Substitutions in an antibody Fv modelled against a Nocardiopsis RelE/ParE toxin

The binder covered a stretch of beta strands and neighbouring helices and loops on a type II toxin-antitoxin system RelE/ParE family toxin from Nocardiopsis. This surface mixed exposed leucines and isoleucines with acidic and basic side chains. All structures and binding changes here were computed, reflecting a structure prediction model's assessment of each interface, and none was measured.

Target sequence: MYKVDFDDVAKEQLRELPEHLRPPLAALMDLLELQPWSGAPYNRARPDANIRVHSLGEESQCSVIYLIVDHLELVEILRIIWVD

Starting Fv: VH: EVQLQESGPSLVKPSQTLSLTCSVTGDSVTSNAWSWIRKFPGNKLEYMGYIDRGGSTYYHPSLKSRISITRDTSKNQYYLQLNSVTTEDTATYYCASALATVWGAGTTVTVSS VL: DIVLTQSPATLSVTPGDSVSLSCRASQSIDQHLHWYQQKSHESPRLLIKYTDFLSSGIPSRFSGSGSGTDFTLSINSVETEDFGMYFCQQSDDRPYTFGGGTKLEIK

Predicted starting complex, target first:
């Protein structure tokens, strides 16, 4: 089971995250603990790369960019970006 | 906020063992992976190894025969032990998170007779 | 071991100049390249991780680019507090390695 941590910038973004996106983010964190590789590649030219993206929200208005470090069993959320 | 602080001797004689302590505050020593990194005179940096959350270690191949990284959960500390030092081990030693996002202040160790 | 070659070894500039620092890897490291600043008597400070993710508290005049083997740290309009050593570091494969550094100094 992977540990899910937040980069310092992502922590700042989390503090300002709209309340309606908090439950989907919490669900994503639970998913990433078990299936870290479920996201799309951050760079589509690199489909196997360990920087991944999940979209949240009904219109995919929130993107969560994260890093997988398999040998440390770590997921680090790098950015949480949304459109109001 | 995670803070790291090295402690230990500033002078070690050749053939002795260098022992350093890193005190971790703001996080549990078992909640992260932790490393030792050293900087030689002349600005060369070397990633020496790490201890992961489960207590397993990785060491730089050039150091594997002489290095040990351990931890003490009750003191919230982790340690570097480098055996059989020579003058070439003179460096500033840093504790850091395994991904080197957080660094200690560093401690300068001179290996000299 | 993956060798990182930084160039130039020394870069002399006047405050207000824009500069680019190069890091070249001996094999592809994808985007796993990080940049650190170290001033005299201080510990290294992470500027950018994974090529272009700026760390918290780092001014936006710093940016990173590149992929594969060729990476660049750019400083737009150098300020007096920017002088010091700059190191690249790769985390694509163990042992993790650092470049030899670039000294940014006042002209």
């Amino acid at each position: 089971m992977y540990k899910v941590d937040f980069d310092d910038v992502a922590k700042e973004q989390l503090r300002e995250l709209p309340e309606h996106l908090r439950p989907p983010l919490a669900a994503l964190m639970d998913l990433l603990e078990l299936q870290p590789w479920s996201g799309a590649p951050y760079n589509r030219a690199r489909p196997d790369a360990n920087i991944r993206v999940h979209s949240l929200g009904e219109e995919s208005q929130c993107s969560v960019i994260y890093l997988i470090v398999d040998h440390l069993e770590l997921v680090e959320i790098l950015r949480i970006i949304w459109v109001d | 906020e995670v803070q790291l602080q090295e402690s230990g001797p500033s002078l070690v004689k050749p053939s002795q063992t260098l022992s350093l302590t890193c005190s971790v505050t703001g996080d549990s020593v078992t909640s992260n992976a932790w490393s030792w990194i050293r900087k030689f005179p002349g600005n060369k940096l070397e990633y020496m190894g790490y201890i992961d959350r489960g207590g397993s270690t990785y060491y730089h191949p050039s150091l594997k025969s002489r290095i040990s990284i351990t931890r003490d959960t009750s003191k919230n500390q982790y340690y570097l032990q480098l055996n059989s030092v020579t003058t070439e081990d003179t460096a500033t030693y840093y504790c850091a998170s395994a991904l080197a996002t957080v660094w200690g202040a560093g401690t300068t160790v001179t290996v000299s007779s | 071991d993956i060798v990182l070659t930084q160039s130039p070894a020394t870069l002399s500039v006047t405050p207000g100049d824009s500069v680019s620092l190069s890091c070249r890897a001996s094999q592809s490291i994808d985007q796993h390249l990080h940049w650190y600043q170290q001033k005299s008597h201080e510990s290294p400070r992470l500027l950018i991780k994974y090529t272009d993710f700026l760390s918290s508290g780092i001014p936006s005049r710093f940016s990173g680019s590149g992929s594969g083997t060729d990476f660049t740290l750019s400083i737009n309009s150098v300020e007096t507090e920017d002088f010091g050593m700059y190191f690249c570091q790769q985390s694509d494969d163990r042992p993790y390695t650092f470049g030899g550094g670039t000294k940014l100094e006042i002209k």

Numbering runs sequentially along each chain. Binder residues are labelled heavy or light, and unlabelled residues belong to the target. At the start, the heavy chain gathered around Lys3, His71, Leu72 and Glu73, while the light chain reached from His71 across the strands to Asp7 and Glu12. Each variant was built on the best design so far and compared with it.

Heavy p.Leu99Val weakened predicted binding. Heavy Leu99, in CDR-H3, had rested against Leu72, whereas valine only grazed it. Valine is also hydrophobic but one carbon shorter, so the loss probably reflected its reduced reach.

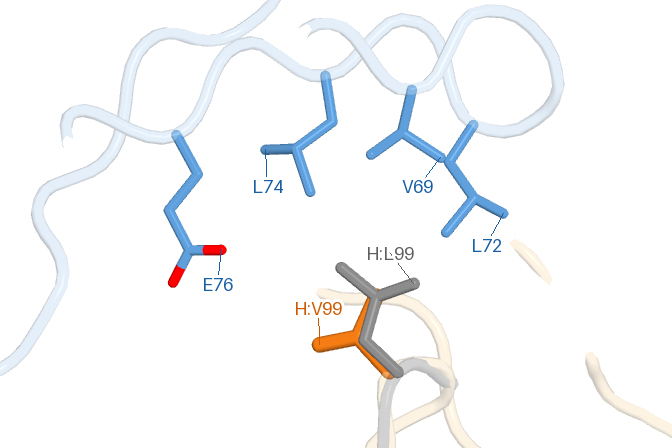
Heavy p.Leu99Val near Val69, Leu72, Leu74 and Glu76, with the old side chain gray, the new one orange and target residues blue. The close-ups each come from a single predicted structure, whose polar contacts are dashed; only those that persist from model to model count as bonds in the text.

With light p.Asp30Glu + p.Lys49Ser + p.Tyr96Lys, computed binding went down sharply. Light Asp30 had formed a salt bridge with Arg46, light Lys49 had paired with Asp7 and Glu76, and light Tyr96 had hydrogen-bonded to His71. Serine cannot replace lysine's charge, but the variant could not be placed reliably on the target, and the three effects could not be separated.

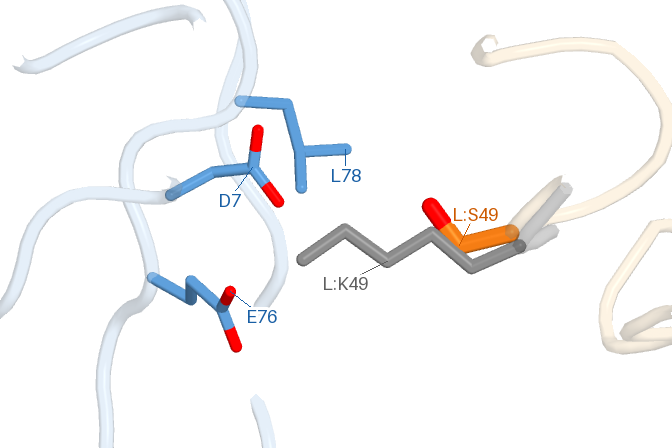
Light p.Lys49Ser beside Asp7, Glu76 and Leu78.

Heavy p.Ser31Glu + p.Arg53Leu + light p.Phe53Met produced a large predicted loss. Originally, the heavy Ser31 backbone bonded to Lys3, heavy Arg53 bonded to the backbone of Leu72 and Glu73, and light Phe53 lay against Tyr42, Ile65, Leu78 and Arg79. The new binding arrangement was too uncertain to read, though leucine's side chain could not have supplied arginine's hydrogen bonds.

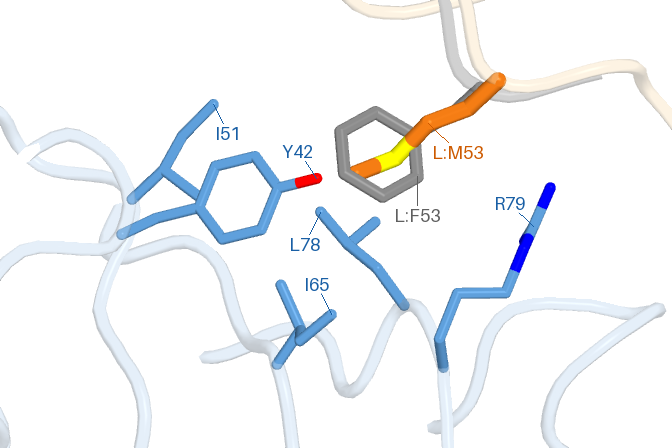
Light p.Phe53Met among Tyr42, Ile51, Ile65, Leu78 and Arg79.

Predicted binding was much weaker with light p.Lys49His alone. At this framework position, histidine held no lasting contact in place of the salt bridges to Asp7 and Glu76. Hydrogen bonds from heavy Arg53 to Leu72 and light Ser56 to Glu12 also disappeared. Shorter and mostly neutral, histidine was probably a poor partner for the acidic pair.

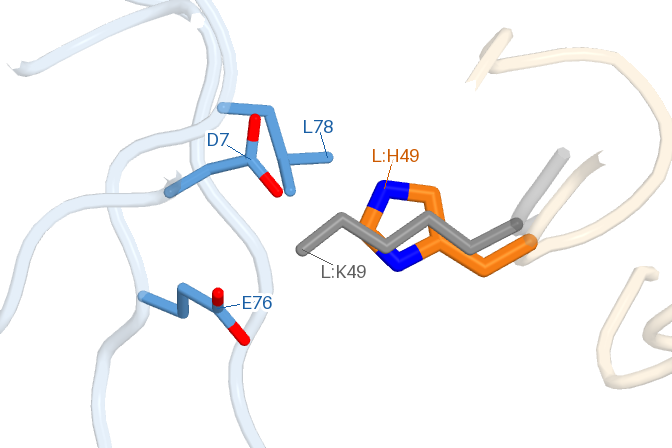
Light p.Lys49His beside Asp7, Glu76 and Leu78.

Light p.Pro95Ser outperformed the starting design in silico and was carried forward. Neither residue at this CDR-L3 position made a consistent contact with the target, so the contacts did not explain the gain. Removing proline's backbone constraint may have helped the loop settle.

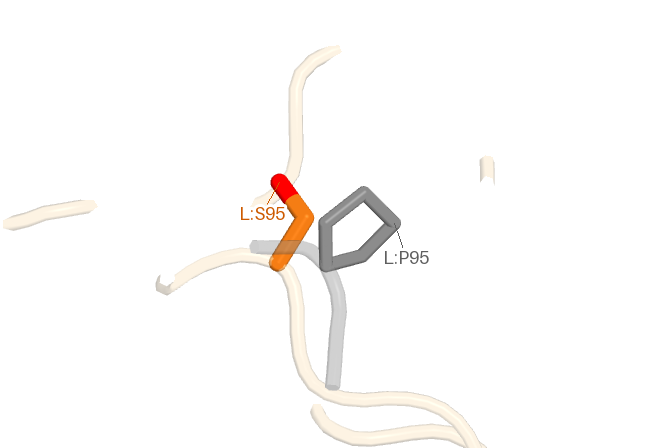
Light p.Pro95Ser, with no target residue close enough to be drawn.

Light p.Gln31Phe + p.Leu54Ile was predicted to strengthen binding, and both substitutions were kept. In CDR-L1, light Gln31 had only brushed Ile51, but phenylalanine settled against Ile51 and Leu67. Light Phe53 also gained contact with Ile51, and light Ile54 preserved the backbone hydrogen bond to Arg79. Better burial of the hydrophobic strand surface was the likely reason, although neither substitution was tested alone.

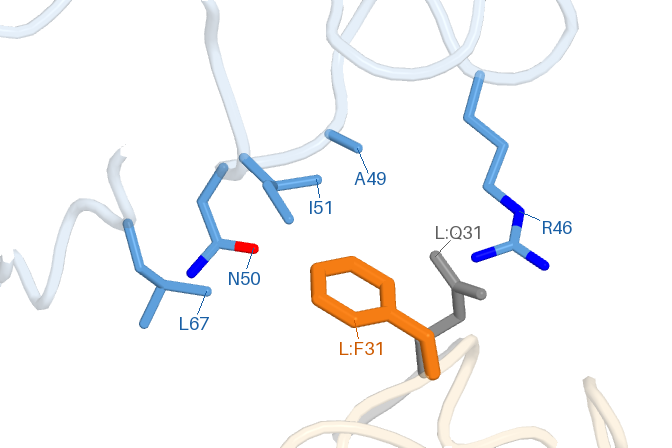
Light p.Gln31Phe near Arg46, Asn50, Ile51 and Leu67.

For light p.Tyr50Glu + p.Ile54Val + p.Ser56Tyr, all in CDR-L2, computed binding fell steeply. The binder shifted. Light Tyr50 had covered Leu67, and its replacement bonded to Asn50 but put a charge beside Ile51 and Leu67. Light Val54 lost the backbone bond to Arg79, and light Tyr56 traded contacts with Asp8 and Glu12 for Val9. New contacts elsewhere apparently failed to offset the losses, which included the light Asp30 salt bridge to Arg46.

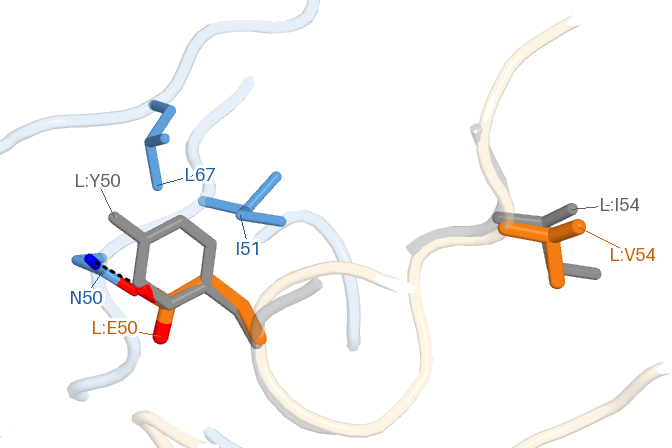
Light p.Tyr50Glu + p.Ile54Val with Asn50, Ile51 and Leu67, the old binder laid onto the new pose.

Heavy p.Arg53Asn + p.Ala98Ile underperformed by a wide margin in silico. Asparagine, in CDR-H2, gave up arginine's bonds to the Leu72 and Glu73 backbone and scarcely reached Lys3. Heavy Ile98 met Leu72 more fully than alanine had, but heavy Leu99 lost its contact there and heavy Tyr50 left His71. Both lost reach and crowding may have contributed.

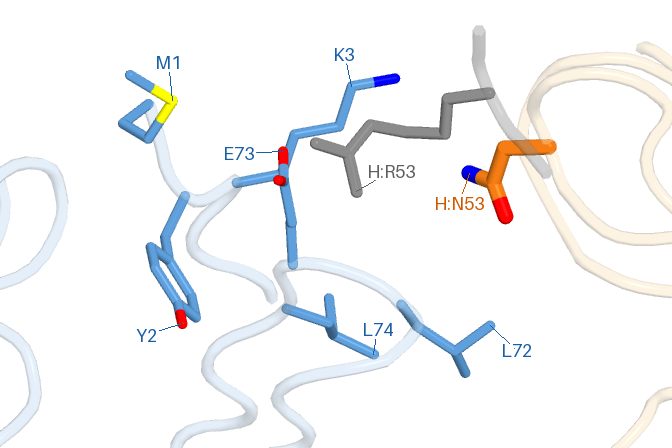
Heavy p.Arg53Asn near Lys3, Leu72 and Glu73.

Heavy p.Thr101Asn + light p.Ser95Pro + p.Tyr96Phe gave a predicted loss. Neither heavy 101 nor light 95 engaged the target steadily, before or after. Lacking the hydroxyl, light Phe96 could not hydrogen-bond to His71, and light Arg94 also left that residue. Because the variant reversed the earlier favourable proline substitution too, the hydroxyl could not be singled out.

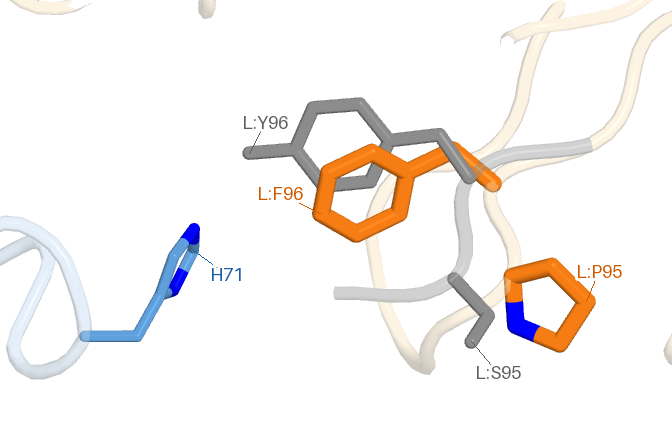
Light p.Ser95Pro + p.Tyr96Phe near His71.

Computed binding went up with heavy p.Ser31Lys + p.Gly54Arg + light p.Ser55Ala, which became the best design so far. Heavy Arg54 formed a salt bridge with Glu73 where glycine had offered no contact, a plausible though unisolated source of the gain. Heavy Lys31 kept the backbone bond to Lys3, and light Ala55, like serine, only skimmed Val9. Light Tyr96 lost its bond to His71, suggesting that this bond was dispensable.

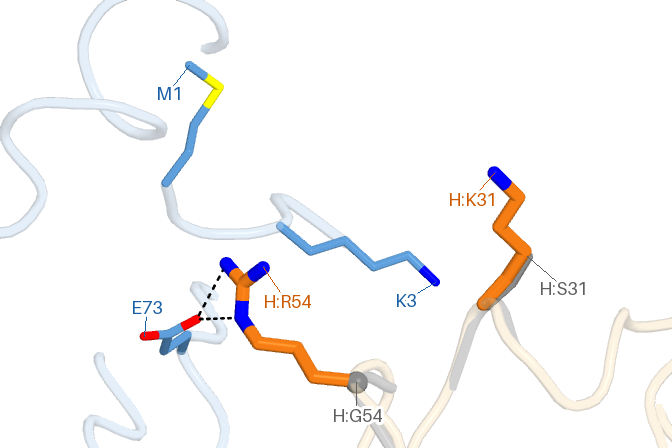
Heavy p.Ser31Lys + p.Gly54Arg near Met1, Lys3 and Glu73.

Light p.Phe53Leu + p.Tyr96Ile was predicted to weaken binding greatly. Leucine retained Leu78 and Arg79 but let go of Tyr42, Ile51 and Ile65, while light Ile96 lost an already faint contact with His71. The smaller side chain at light 53 probably left part of the hydrophobic patch uncovered.

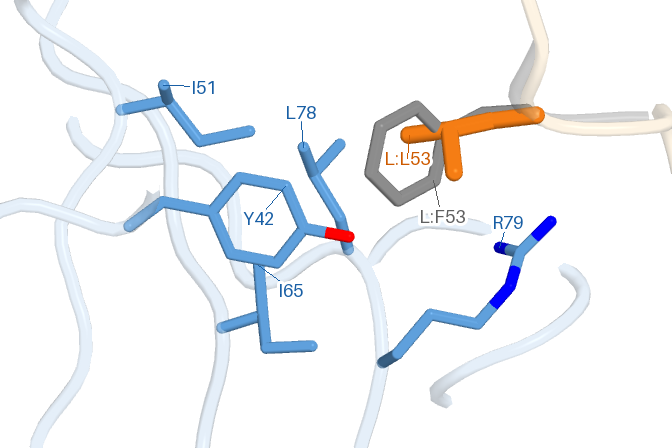
Light p.Phe53Leu among Tyr42, Ile51, Ile65, Leu78 and Arg79.

A large predicted loss followed heavy p.Tyr50Thr + light p.Arg94His. The heavy Tyr50 ring had lain against His71 and Leu72, whereas threonine hardly reached Leu72. Light His94 preserved contact with His71, which also gained heavy Tyr58 and light Tyr96 as partners. However, heavy Arg53 and heavy Leu99 lost their hold on Leu72, suggesting that the enclosure around that leucine had loosened.

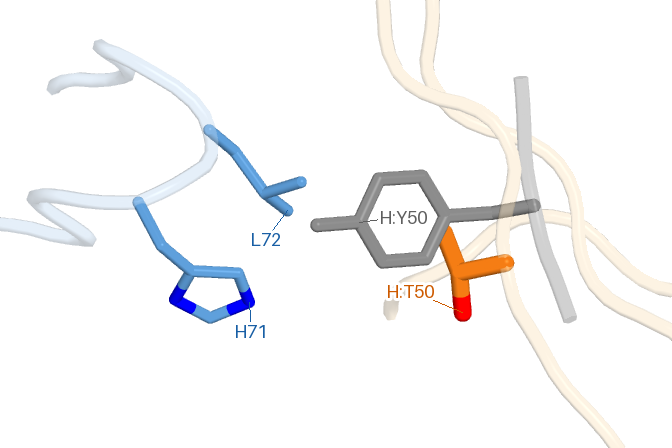
Heavy p.Tyr50Thr beside His71 and Leu72.

Light p.Phe53Asp made predicted binding far weaker. No dependable placement of the binder emerged, so new contacts could not be read. A short, charged side chain would be expected to suit the phenylalanine's largely nonpolar surroundings poorly, even with Arg79 nearby.

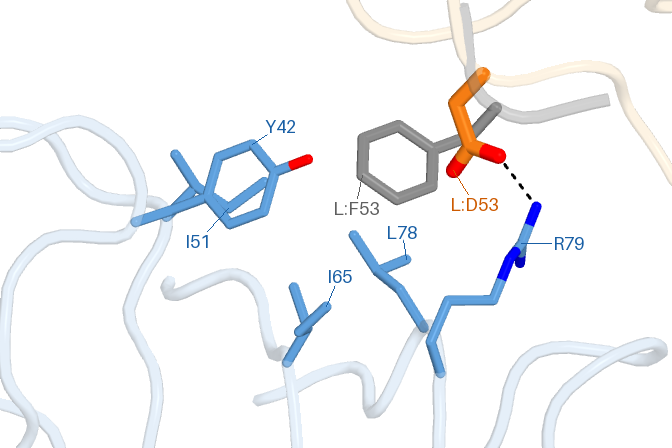
Light p.Phe53Asp among Tyr42, Ile51, Ile65, Leu78 and Arg79.

Light p.His32Arg + p.Tyr96Leu strongly underperformed in silico. Arginine kept histidine's hydrogen bond to Asn50, and leucine lost the marginal contact with His71. Heavy Leu99 gained Val69, while light Lys49 lay less closely against Asp7. These modest changes did not account for so large a drop.

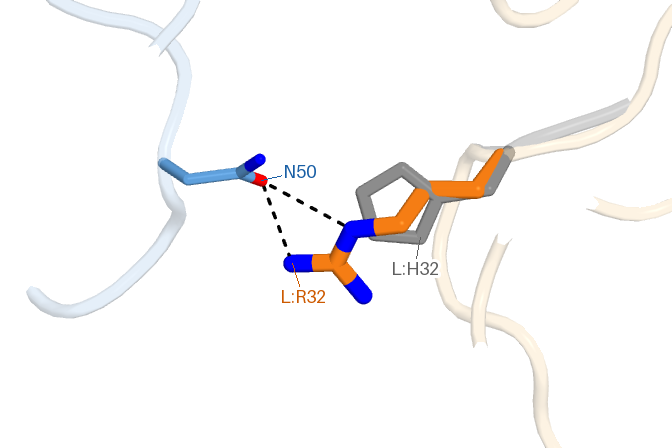
Light p.His32Arg beside Asn50.

With heavy p.Lys31Arg + p.Arg53Ser, computed binding dropped a long way. Heavy Arg31 maintained the backbone bond to Lys3, and light Tyr96 regained its bond to His71. Serine, however, kept none of the contacts heavy Arg53 had made with Lys3, Leu72 and Glu73. As with the other replacements there, losing a long hydrogen-bond donor was a likely cause.

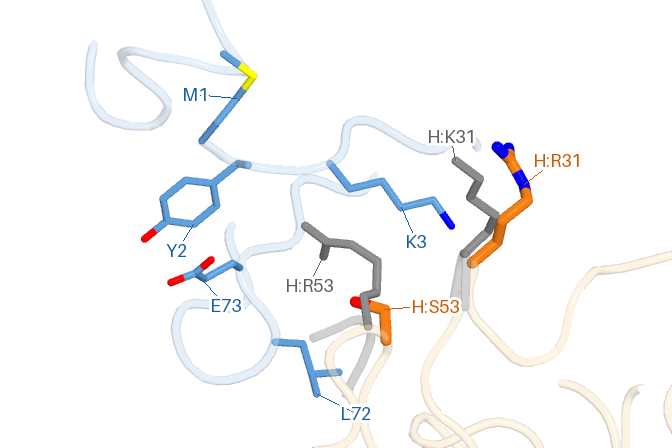
Heavy p.Lys31Arg + p.Arg53Ser near Lys3, Leu72 and Glu73.

Light p.Phe53Met, this time alone, brought a large predicted loss. Methionine held only Leu78, giving up Tyr42, Ile51, Ile65 and Arg79. Together with the leucine and aspartate results, this suggested that the patch needed a broad, flat ring as well as hydrophobicity.

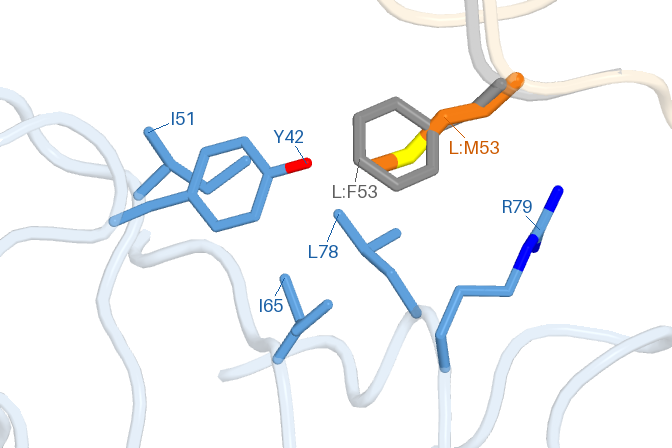
Light p.Phe53Met among Tyr42, Ile51, Ile65, Leu78 and Arg79.

Predicted binding was much weaker for heavy p.Tyr50Ser + light p.Phe31Pro. Serine lost both His71 and Leu72, while proline lost Leu67 and merely grazed Ile51. Light Tyr50 gained Ile51, but light Phe53 lost it, and light Lys49 loosened against Asp7. Removing two aromatic rings probably uncovered both hydrophobic sites.

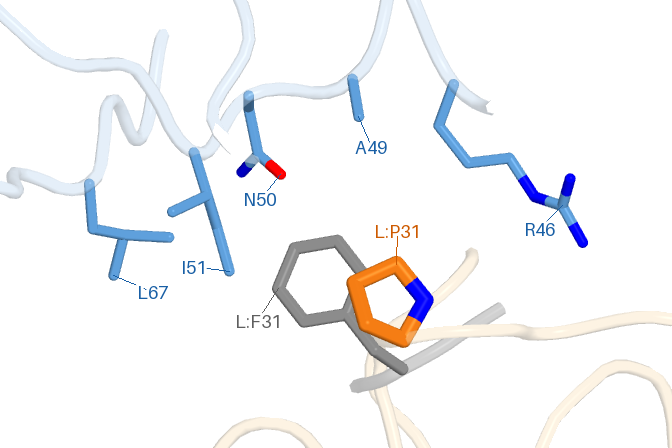
Light p.Phe31Pro near Arg46, Asn50, Ile51 and Leu67.

The best design overall carried heavy p.Ser31Lys + p.Gly54Arg and light p.Gln31Phe + p.Leu54Ile + p.Ser55Ala + p.Pro95Ser. Its interface was modelled with confidence, and its predicted binding was far stronger than that of the starting design.

Final Fv: VH: EVQLQESGPSLVKPSQTLSLTCSVTGDSVTKNAWSWIRKFPGNKLEYMGYIDRRGSTYYHPSLKSRISITRDTSKNQYYLQLNSVTTEDTATYYCASALATVWGAGTTVTVSS VL: DIVLTQSPATLSVTPGDSVSLSCRASQSIDFHLHWYQQKSHESPRLLIKYTDFIASGIPSRFSGSGSGTDFTLSINSVETEDFGMYFCQQSDDRSYTFGGGTKLEIK

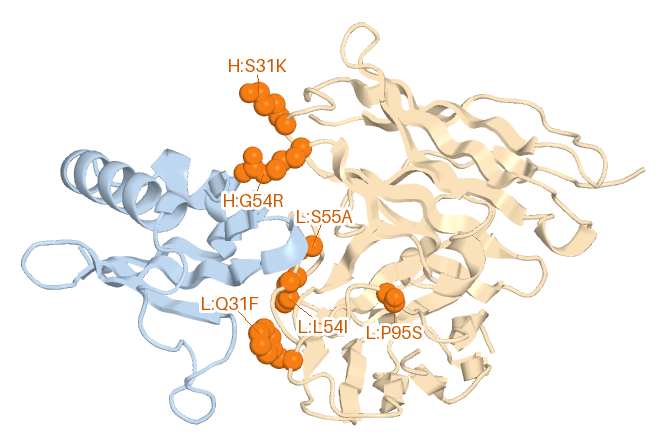
The whole final complex, with the target pale blue, the binder pale orange and side chains that differ from the start as orange spheres.

On this target, the predictions favoured two well-covered hydrophobic sites with polar partners around them. The strand surface around Ile51, Ile65, Leu67 and Leu78 suited aromatic rings at light 31, 50 and 53, while His71 and Leu72 suited heavy Tyr50, with heavy Leu99 also reaching Leu72. The favoured polar partners were light Lys49 for Asp7 and Glu76, heavy Arg53 for the Leu72 and Glu73 backbone, and heavy Arg54 for the Glu73 side chain. The best design also retained light Asp30, His32 and Ser56 opposite Arg46, Asn50 and Glu12, and had serine in place of proline at light 95. Single substitutions gave the clearest evidence, for light Phe53, Lys49 and Ser95 and heavy Leu99. The predictions argued against shrinking the aromatic rings, shortening heavy Leu99 or Arg53, removing the charge of light Lys49, and placing acidic side chains on the hydrophobic strand surface.